# Reading a nanobody interface on ferrous iron transport protein A

The surface this nanobody covers is made of a helix, a neighbouring strand and the loop that follows the strand. It belongs to ferrous iron transport protein A from unclassified Planctomycetaceae, and it mixes hydrophobic side chains with charged ones.

Target sequence: MSYTTGMELVPLCAMTAGETGLIREVDGTADFVKRLCEMGLSHGSEIQMLTPGTPCIVAVNHQRISLRGDDEMAIYVEILRPALKN

Starting nanobody: QVQLVESGGGSVQPGESLRLSCQASGRVVDLDDMAWYRQAPGKQRELVARILGDILLMYGDSAWGRFTISRDNTRNTVYLQMTSLNVEDTAVYYCNGDSFRNGRNEPEQDYWGRGTQVTVSS

In silico complex, binder last:
Amino acid sequence: MSYTTGMELVPLCAMTAGETGLIREVDGTADFVKRLCEMGLSHGSEIQMLTPGTPCIVAVNHQRISLRGDDEMAIYVEILRPALKN
Amino acid sequence: QVQLVESGGGSVQPGESLRLSCQASGRVVDLDDMAWYRQAPGKQRELVARILGDILLMYGDSAWGRFTISRDNTRNTVYLQMTSLNVEDTAVYYCNGDSFRNGRNEPEQDYWGRGTQVTVSS
């Protein structure tokens, strides 16, 4: 059992527009993980998908971040279940 | 030595566009982390946009939807395309490059341009 909280972890790029989640896992090289953490992309951070795709566009900590998919980096998110907006 | 030179600033009317350029002299690979900051009179300097390699673009709330950062590595140049400008965008815009190092960020290791003035007024 790799995931325990929330029960539904998805890759960041699989989120749909408007979904909000909590970052639970960030995989990649040490340098990229550190840079992502400095930019607010770390365990426990709230993230909202704005525009799915490659690149995808997300909101974190009042900033907008455009990310491209990469087989050396992966972000996994626990989806927060919205009531009606998605 | 790395030097950053901004250009493209000027005076424009609300709703108009400007494109800022920041040309780096030196090794481009050492400045994989490039950004635009701005400082208006009486305010703290704030992040406008940041680009990390080809992977990540980051925008502050005031820039989102209106400004685009991009890079041309063949010219060692980073751009800020600004559209739908308004009076709150009046500021000195600074180019910043960071020779990223494992461990600590240190301000003395950052490279900053001298800034270019953008003025938006009718």

Every structure and every verdict on binding here comes from computation, with no experimental measurement behind it.

In the starting model, the binder's second complementarity-determining region, CDR2, runs along the target's strand. Binder residues Ile55, Leu57 and Tyr59 form backbone hydrogen bonds with target Arg68, Ser66 and Arg64, respectively, while binder Asp33, Arg50, Leu52 and Phe100 face the helix. Numbering is sequential along each chain and follows no antibody scheme. All mutations are in the binder, and each mutant is compared with the reference, the best design up to that point.

## CDR2 along the target's strand

What does p.Ile55Leu do where CDR2 meets the end of the strand? It performs about the same in silico, and the reference stays. Like isoleucine, leucine rests against target Phe32 and keeps the backbone bond to target Arg68. It also touches target Glu72, and salt bridges appear from binder Arg101 and Glu108 to target Glu72 and Arg35. Additional contacts do not always add up to a better prediction.

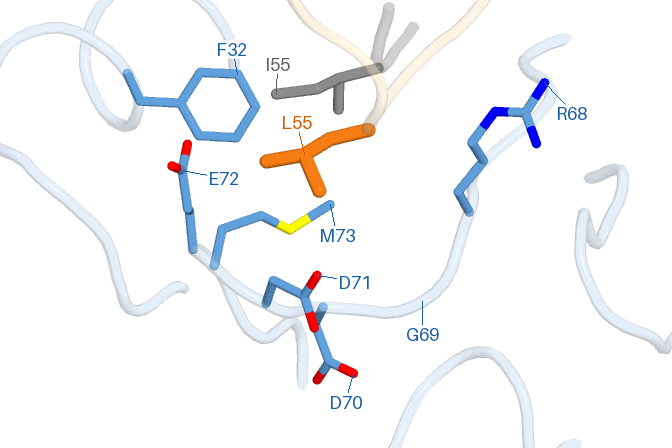
The p.Ile55Leu site, with the old side chain in gray, the new one in orange and target residues, including Phe32, Arg68 and Glu72, in blue. In every panel, a dashed line is a polar contact in that particular model; the description keeps to bonds found in a majority of the models.

How does CDR2 fare with two new arginines, p.Asp54Arg/p.Leu56Arg? The mutant underperforms in silico and is set aside. Binder Asp54 only grazes target Arg68, but Leu56 lies against target Met39, Ile65 and Leu67. The mutant cannot be placed reliably on the target. A charge in that hydrophobic patch is a plausible cause, although repulsion between the new Arg54 and target Arg68 could contribute.

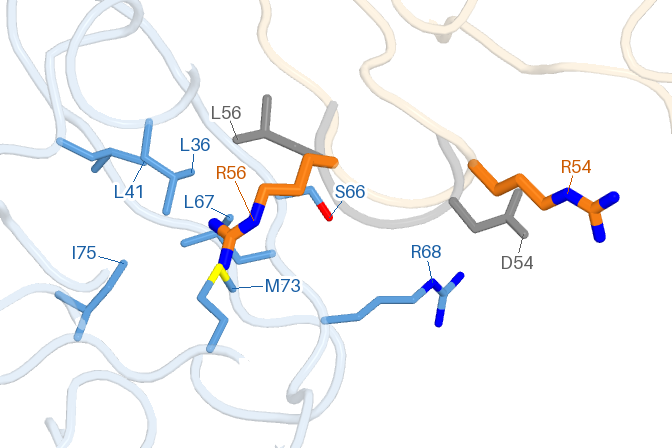
The p.Asp54Arg/p.Leu56Arg mutant laid onto the reference pose, near target Leu36, Leu67 and Arg68.

Does an exchange of hydrophobic residues, p.Met58Leu, matter further along CDR2? It does: this is expected to be a weaker binder. Methionine contacts target Met39, Gln63 and Ile65, whereas the leucine mutant has no dependable modelled position. The shorter, branched side chain may be unable to follow methionine's path between them.

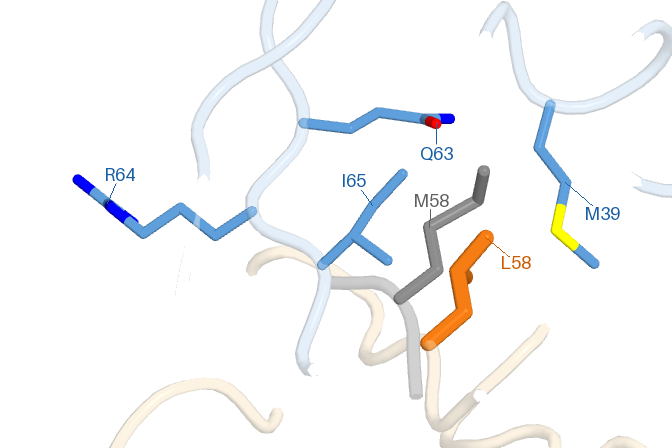
The p.Met58Leu site beside target Met39, Gln63 and Ile65.

What about two beta-branched residues in mid-CDR2, p.Leu56Val/p.Leu57Ile? The pair outperforms the reference in silico by a wide margin and replaces it. Binder Val56 keeps leucine's contacts with target Met39 and Leu67 and trades target Ile65 for Leu36, while binder Ile57 retains the backbone bond to target Ser66. Elsewhere, binder Arg50 gains a salt bridge to target Glu38, though binder Asp33 now lies near that same negative charge. Beta-branched residues favor extended backbones and may steady the strand pairing, but neither mutation can be credited alone.

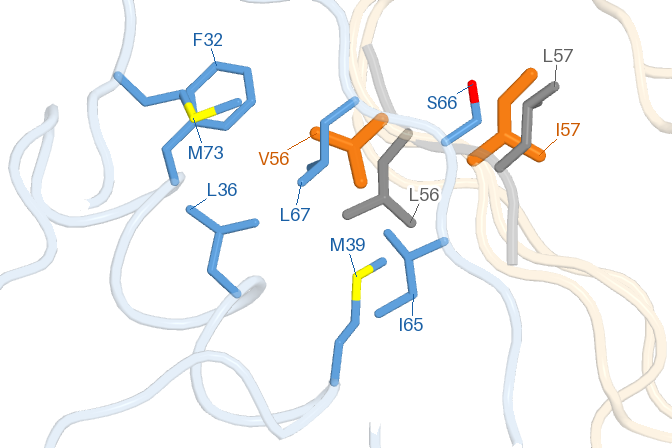
The p.Leu56Val/p.Leu57Ile sites with target Leu36, Met39, Ser66 and Leu67.

## The helix face and its borders

What follows from smaller side chains in CDR2 and CDR3, p.Val56Gly/p.Phe100Leu? A much weaker binder is expected. Glycine gives up valine's packing on target Leu36, Met39 and Leu67 and merely brushes Ser66. Binder Leu100 reaches only target Arg35, where phenylalanine also covers Asp31 and Phe32. Binder Arg50 loses its hold on target Glu38 and Met39 as well. Lost packing probably explains the drop, though the share of each site is unknown.

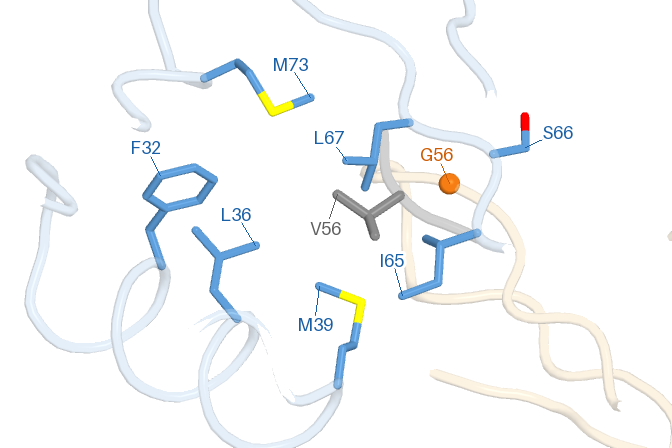
The p.Val56Gly mutation among target Leu36, Met39, Ser66 and Leu67.

How does CDR3 respond to an added side chain, p.Gly103Ile? The mutant underperforms badly in silico. The glycine scarcely meets target Asp31 and isoleucine finds no lasting partner, so direct contacts explain little. Nearby, however, binder Arg101 loses a backbone hydrogen bond to target Asp31. Glycine may permit a loop shape that isoleucine cannot adopt.

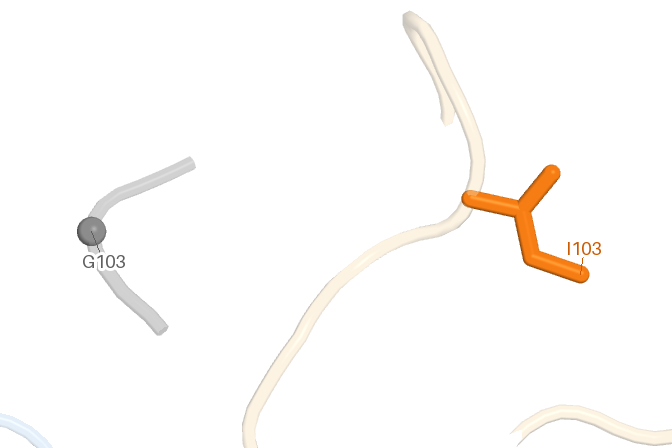
The p.Gly103Ile site, with the reference laid onto the mutant's pose and no target residue close enough to draw.

Suppose both ends of CDR2 change, as in p.Arg50Trp/p.Tyr59Asn? This is expected to be a far weaker binder, and it is dropped. In the reference, binder Arg50 pairs with target Glu38 and leans on Met39, while binder Tyr59 bonds to the backbone of target Arg64. The mutant yields no trustworthy complex. Tryptophan cannot form the salt bridge and asparagine is a poor strand former, so either could be responsible.

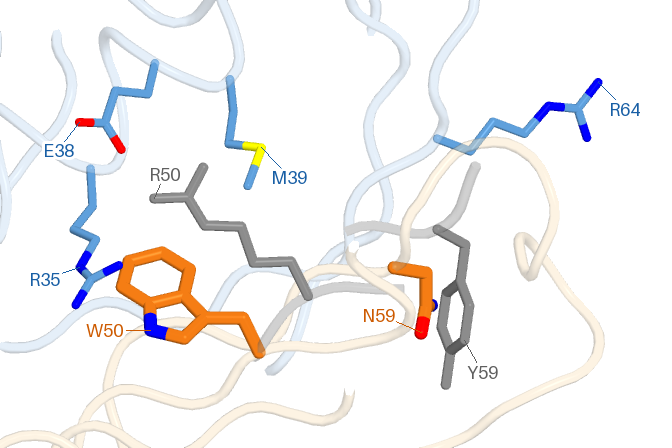
The p.Arg50Trp/p.Tyr59Asn sites with target Arg35, Glu38, Met39 and Arg64.

## The seam between strand and helix

What does a polar residue of similar length, p.Met58Gln, bring to CDR2? It outperforms in silico and is carried forward. Glutamine preserves methionine's packing against target Met39 and Ile65, and turns the contact with target Gln63 into a hydrogen bond. Binder Tyr59 also settles against target Arg64. Taken with the leucine result, this suggests a site suited to a long chain that is slim near its base and polar at its tip.

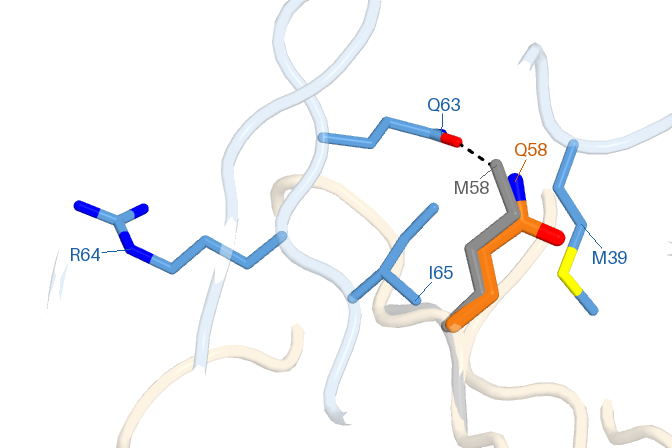
The p.Met58Gln site with target Met39, Gln63, Arg64 and Ile65.

How do the two preceding positions take p.Val56Met/p.Ile57Pro? The mutant underperforms heavily in silico. Binder Val56 now nestles among target Leu36, Met39, Leu67 and Met73, and binder Ile57 bonds to the backbone of target Ser66. After the change, no reliable arrangement emerges. Proline lacks a backbone amide hydrogen and tends to break strand pairing, making it a likely culprit, but methionine may also crowd the pocket.

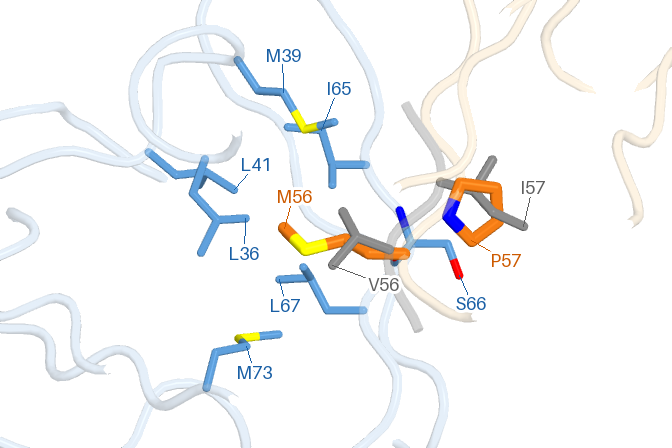
The p.Val56Met/p.Ile57Pro mutant laid onto the reference pose, beside target Leu36, Met39, Ser66 and Leu67.

What is the effect of p.Leu52Val/p.Asp54Asn, around the CDR2 turn? The result is expected to be a much weaker binder. Binder Leu52 spans target Phe32, Arg35 and Met39, and binder Asp54 has a backbone hydrogen bond to target Arg68. The mutant's placement is too uncertain to read contacts from. Valine may fall short of the helix, or the lost negative charge may matter.

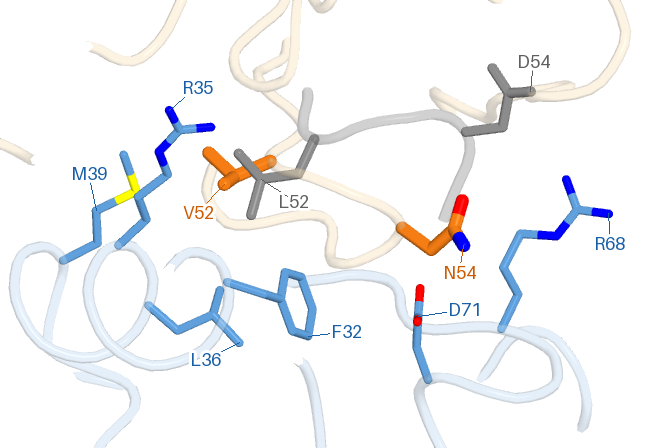
The p.Leu52Val/p.Asp54Asn sites near target Phe32, Arg35, Met39 and Arg68.

And if that leucine alone becomes aromatic, with p.Leu52Phe? This mutant also underperforms by a large margin in silico. Leucine's fit against target Phe32, Arg35 and Met39 gives way to a complex that cannot be modelled with confidence. Here position 52 is isolated, and being hydrophobic is apparently insufficient: size and shape seem to count too.

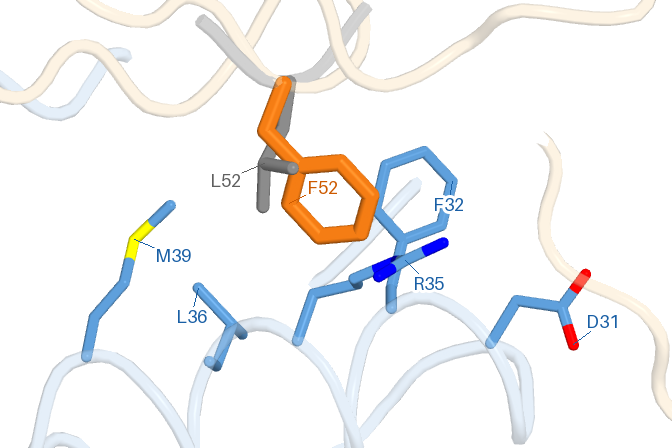
The p.Leu52Phe site facing target Phe32, Arg35, Leu36 and Met39.

## Charged residues around the helix

What happens when p.Asp98Trp puts a large ring in CDR3? It is expected to make a far weaker binder. Aspartate forms a salt bridge with target Arg35, whereas tryptophan only lies against it. The bridge from binder Arg50 to target Glu38 disappears too. New packing, including binder Ile55 on target Met73, seems a poor substitute for those charge pairs.

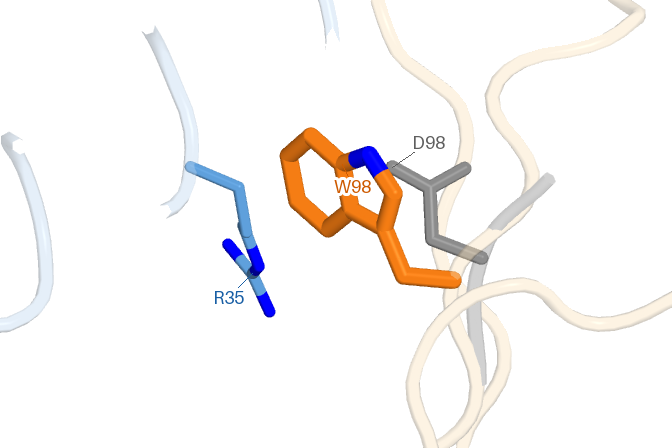
The p.Asp98Trp site next to target Arg35.

How does the CDR2 turn respond to p.Gly53Arg? The mutant outperforms in silico and becomes the reference. Glycine has no consistent contact, but arginine lies along target Phe32 and forms a salt bridge with target Glu72. Binder Ile55 also gains contact with that glutamate, and binder Asp33 with target Arg35, while Tyr59 loses its packing on target Arg64. Arginine probably suits the spot because its hydrocarbon stem can cover a ring while its charged tip reaches an acid.

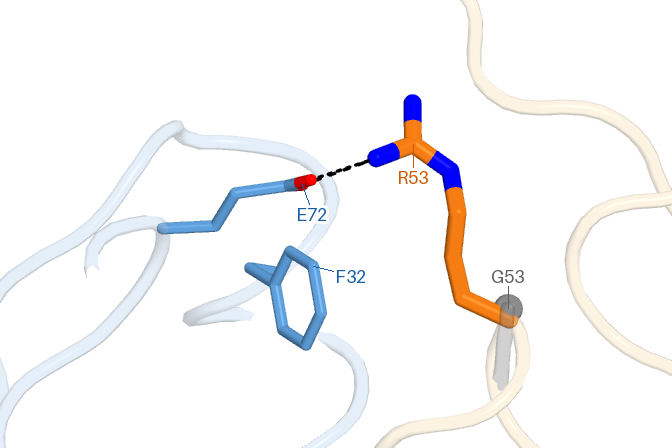
The p.Gly53Arg site with target Phe32 and Glu72.

Binder Arg50 sits near both a positive and a negative target residue, so what does the neutral p.Arg50Leu do? It underperforms sharply in silico. Leucine removes the like-charge encounter with target Arg35, but forfeits the salt bridge to Glu38 and hardly reaches Met39. Binder Leu52 loses its contact with that methionine as well. Arginine's favorable interactions appear to outweigh any repulsion.

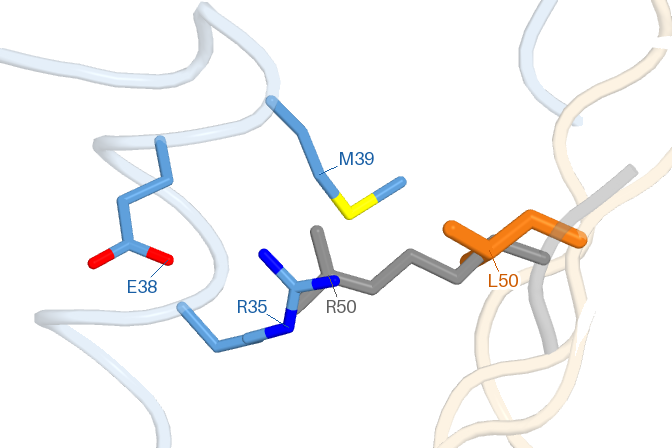
The p.Arg50Leu site opposite target Arg35, Glu38 and Met39.

What if the position keeps its charge, through p.Arg50Lys? Again a much weaker binder is expected. Lysine still touches target Met39 but makes no bridge to Glu38, and new links from binder Ser99 and Glu108 to target Arg35 do not compensate. Both single replacements lose the same bridge, which suggests that it needs arginine's reach and broad guanidinium group.

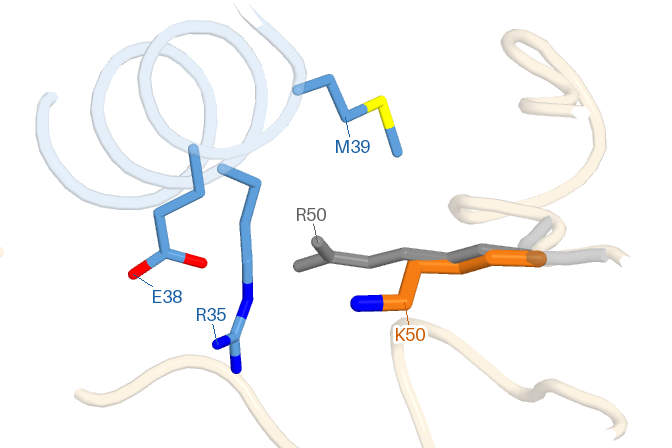
The p.Arg50Lys site with target Arg35, Glu38 and Met39.

## The ends of the paired strand

What does a beta-branched residue do at the end of CDR2, in p.Tyr59Val? It underperforms greatly in silico. Tyrosine's steady contact in the reference is a backbone bond to target Arg64, which valine could in principle keep, yet the mutant finds no convincing position. The contacts do not explain this result. The ring may support the nanobody's own structure.

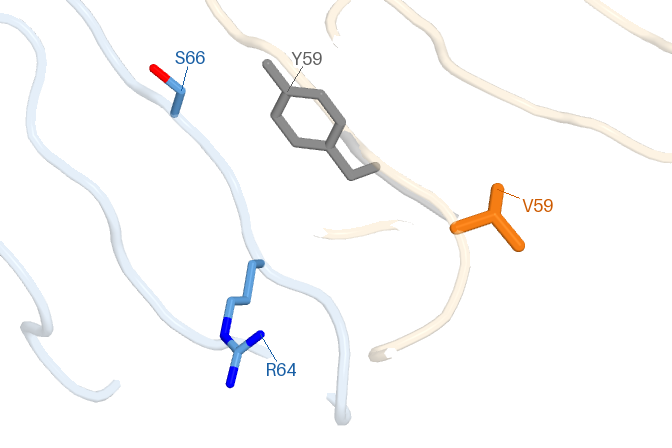
The p.Tyr59Val site beside target Arg64 and Ser66.

Next door, what comes of trimming the side chain with p.Gln58Ala? The mutant is expected to be a far weaker binder. Its position on the target is uncertain, and a methyl group could neither hydrogen-bond to target Gln63 nor easily match glutamine's packing on Met39 and Ile65. This fits the apparent need for reach at binder position 58.

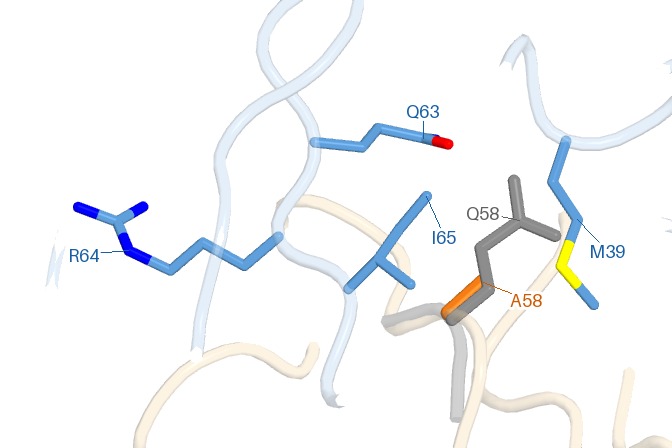
The p.Gln58Ala mutant laid onto the reference pose, near target Met39, Gln63 and Ile65.

How much changes when p.Asp54Met removes an acid from the CDR2 turn? Very little: it performs on a par with the reference in silico and is not adopted. The backbone hydrogen bond to target Arg68 fades to a glancing touch, at no evident cost. This tolerance hints that the earlier double mutants involving position 54 suffer mainly from their other mutation, although they carry different residues here.

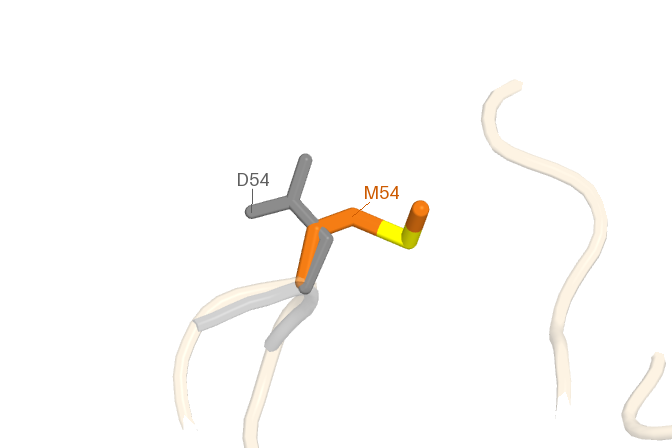
The p.Asp54Met site, with no target residue near enough to draw.

## The whole interface

The best design carries p.Gly53Arg/p.Leu56Val/p.Leu57Ile/p.Met58Gln, all in CDR2. It is expected to be a much stronger binder than the starting nanobody, and its interface is modelled with confidence.

Final nanobody: QVQLVESGGGSVQPGESLRLSCQASGRVVDLDDMAWYRQAPGKQRELVARILRDIVIQYGDSAWGRFTISRDNTRNTVYLQMTSLNVEDTAVYYCNGDSFRNGRNEPEQDYWGRGTQVTVSS

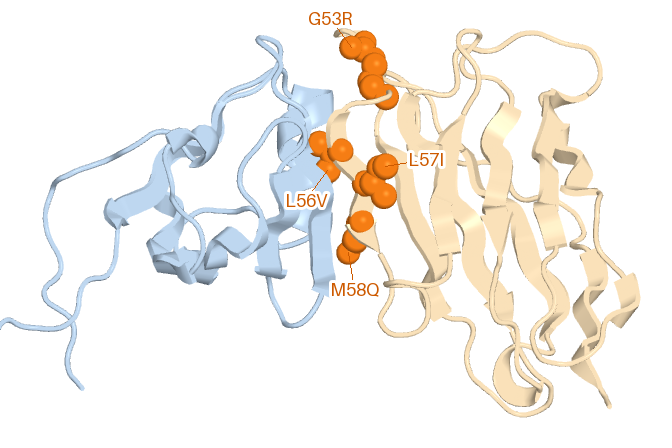
The final complex, with the target in pale blue, the binder in pale orange and side chains that differ from the start as orange spheres.

The predictions favor a binder whose CDR2 pairs with the target's strand through the backbones of positions 55, 57 and 59. Along that stretch they prefer valine at 56 together with isoleucine at 57, the valine facing target Leu36, Met39 and Leu67. They also prefer glutamine at binder position 58, to reach target Gln63, and tyrosine over valine at 59.

Against the helix, they favor binder Leu52 on target Phe32, Arg35 and Met39, with binder Phe100 alongside, though the latter is never changed alone. Around this packing they reward matched charges: binder Arg50 with target Glu38, binder Asp98 with target Arg35, and binder Arg53 with target Glu72.

Methionine at binder position 54 and leucine at 55 appear neutral. The models argue against leucine or even lysine at 50, a ring at 52 or 98, a shorter side chain at 58 and bulk in place of Gly103. With less certainty, because the evidence comes from paired mutations, they also discourage charge or glycine at 56 and proline in the pairing strand.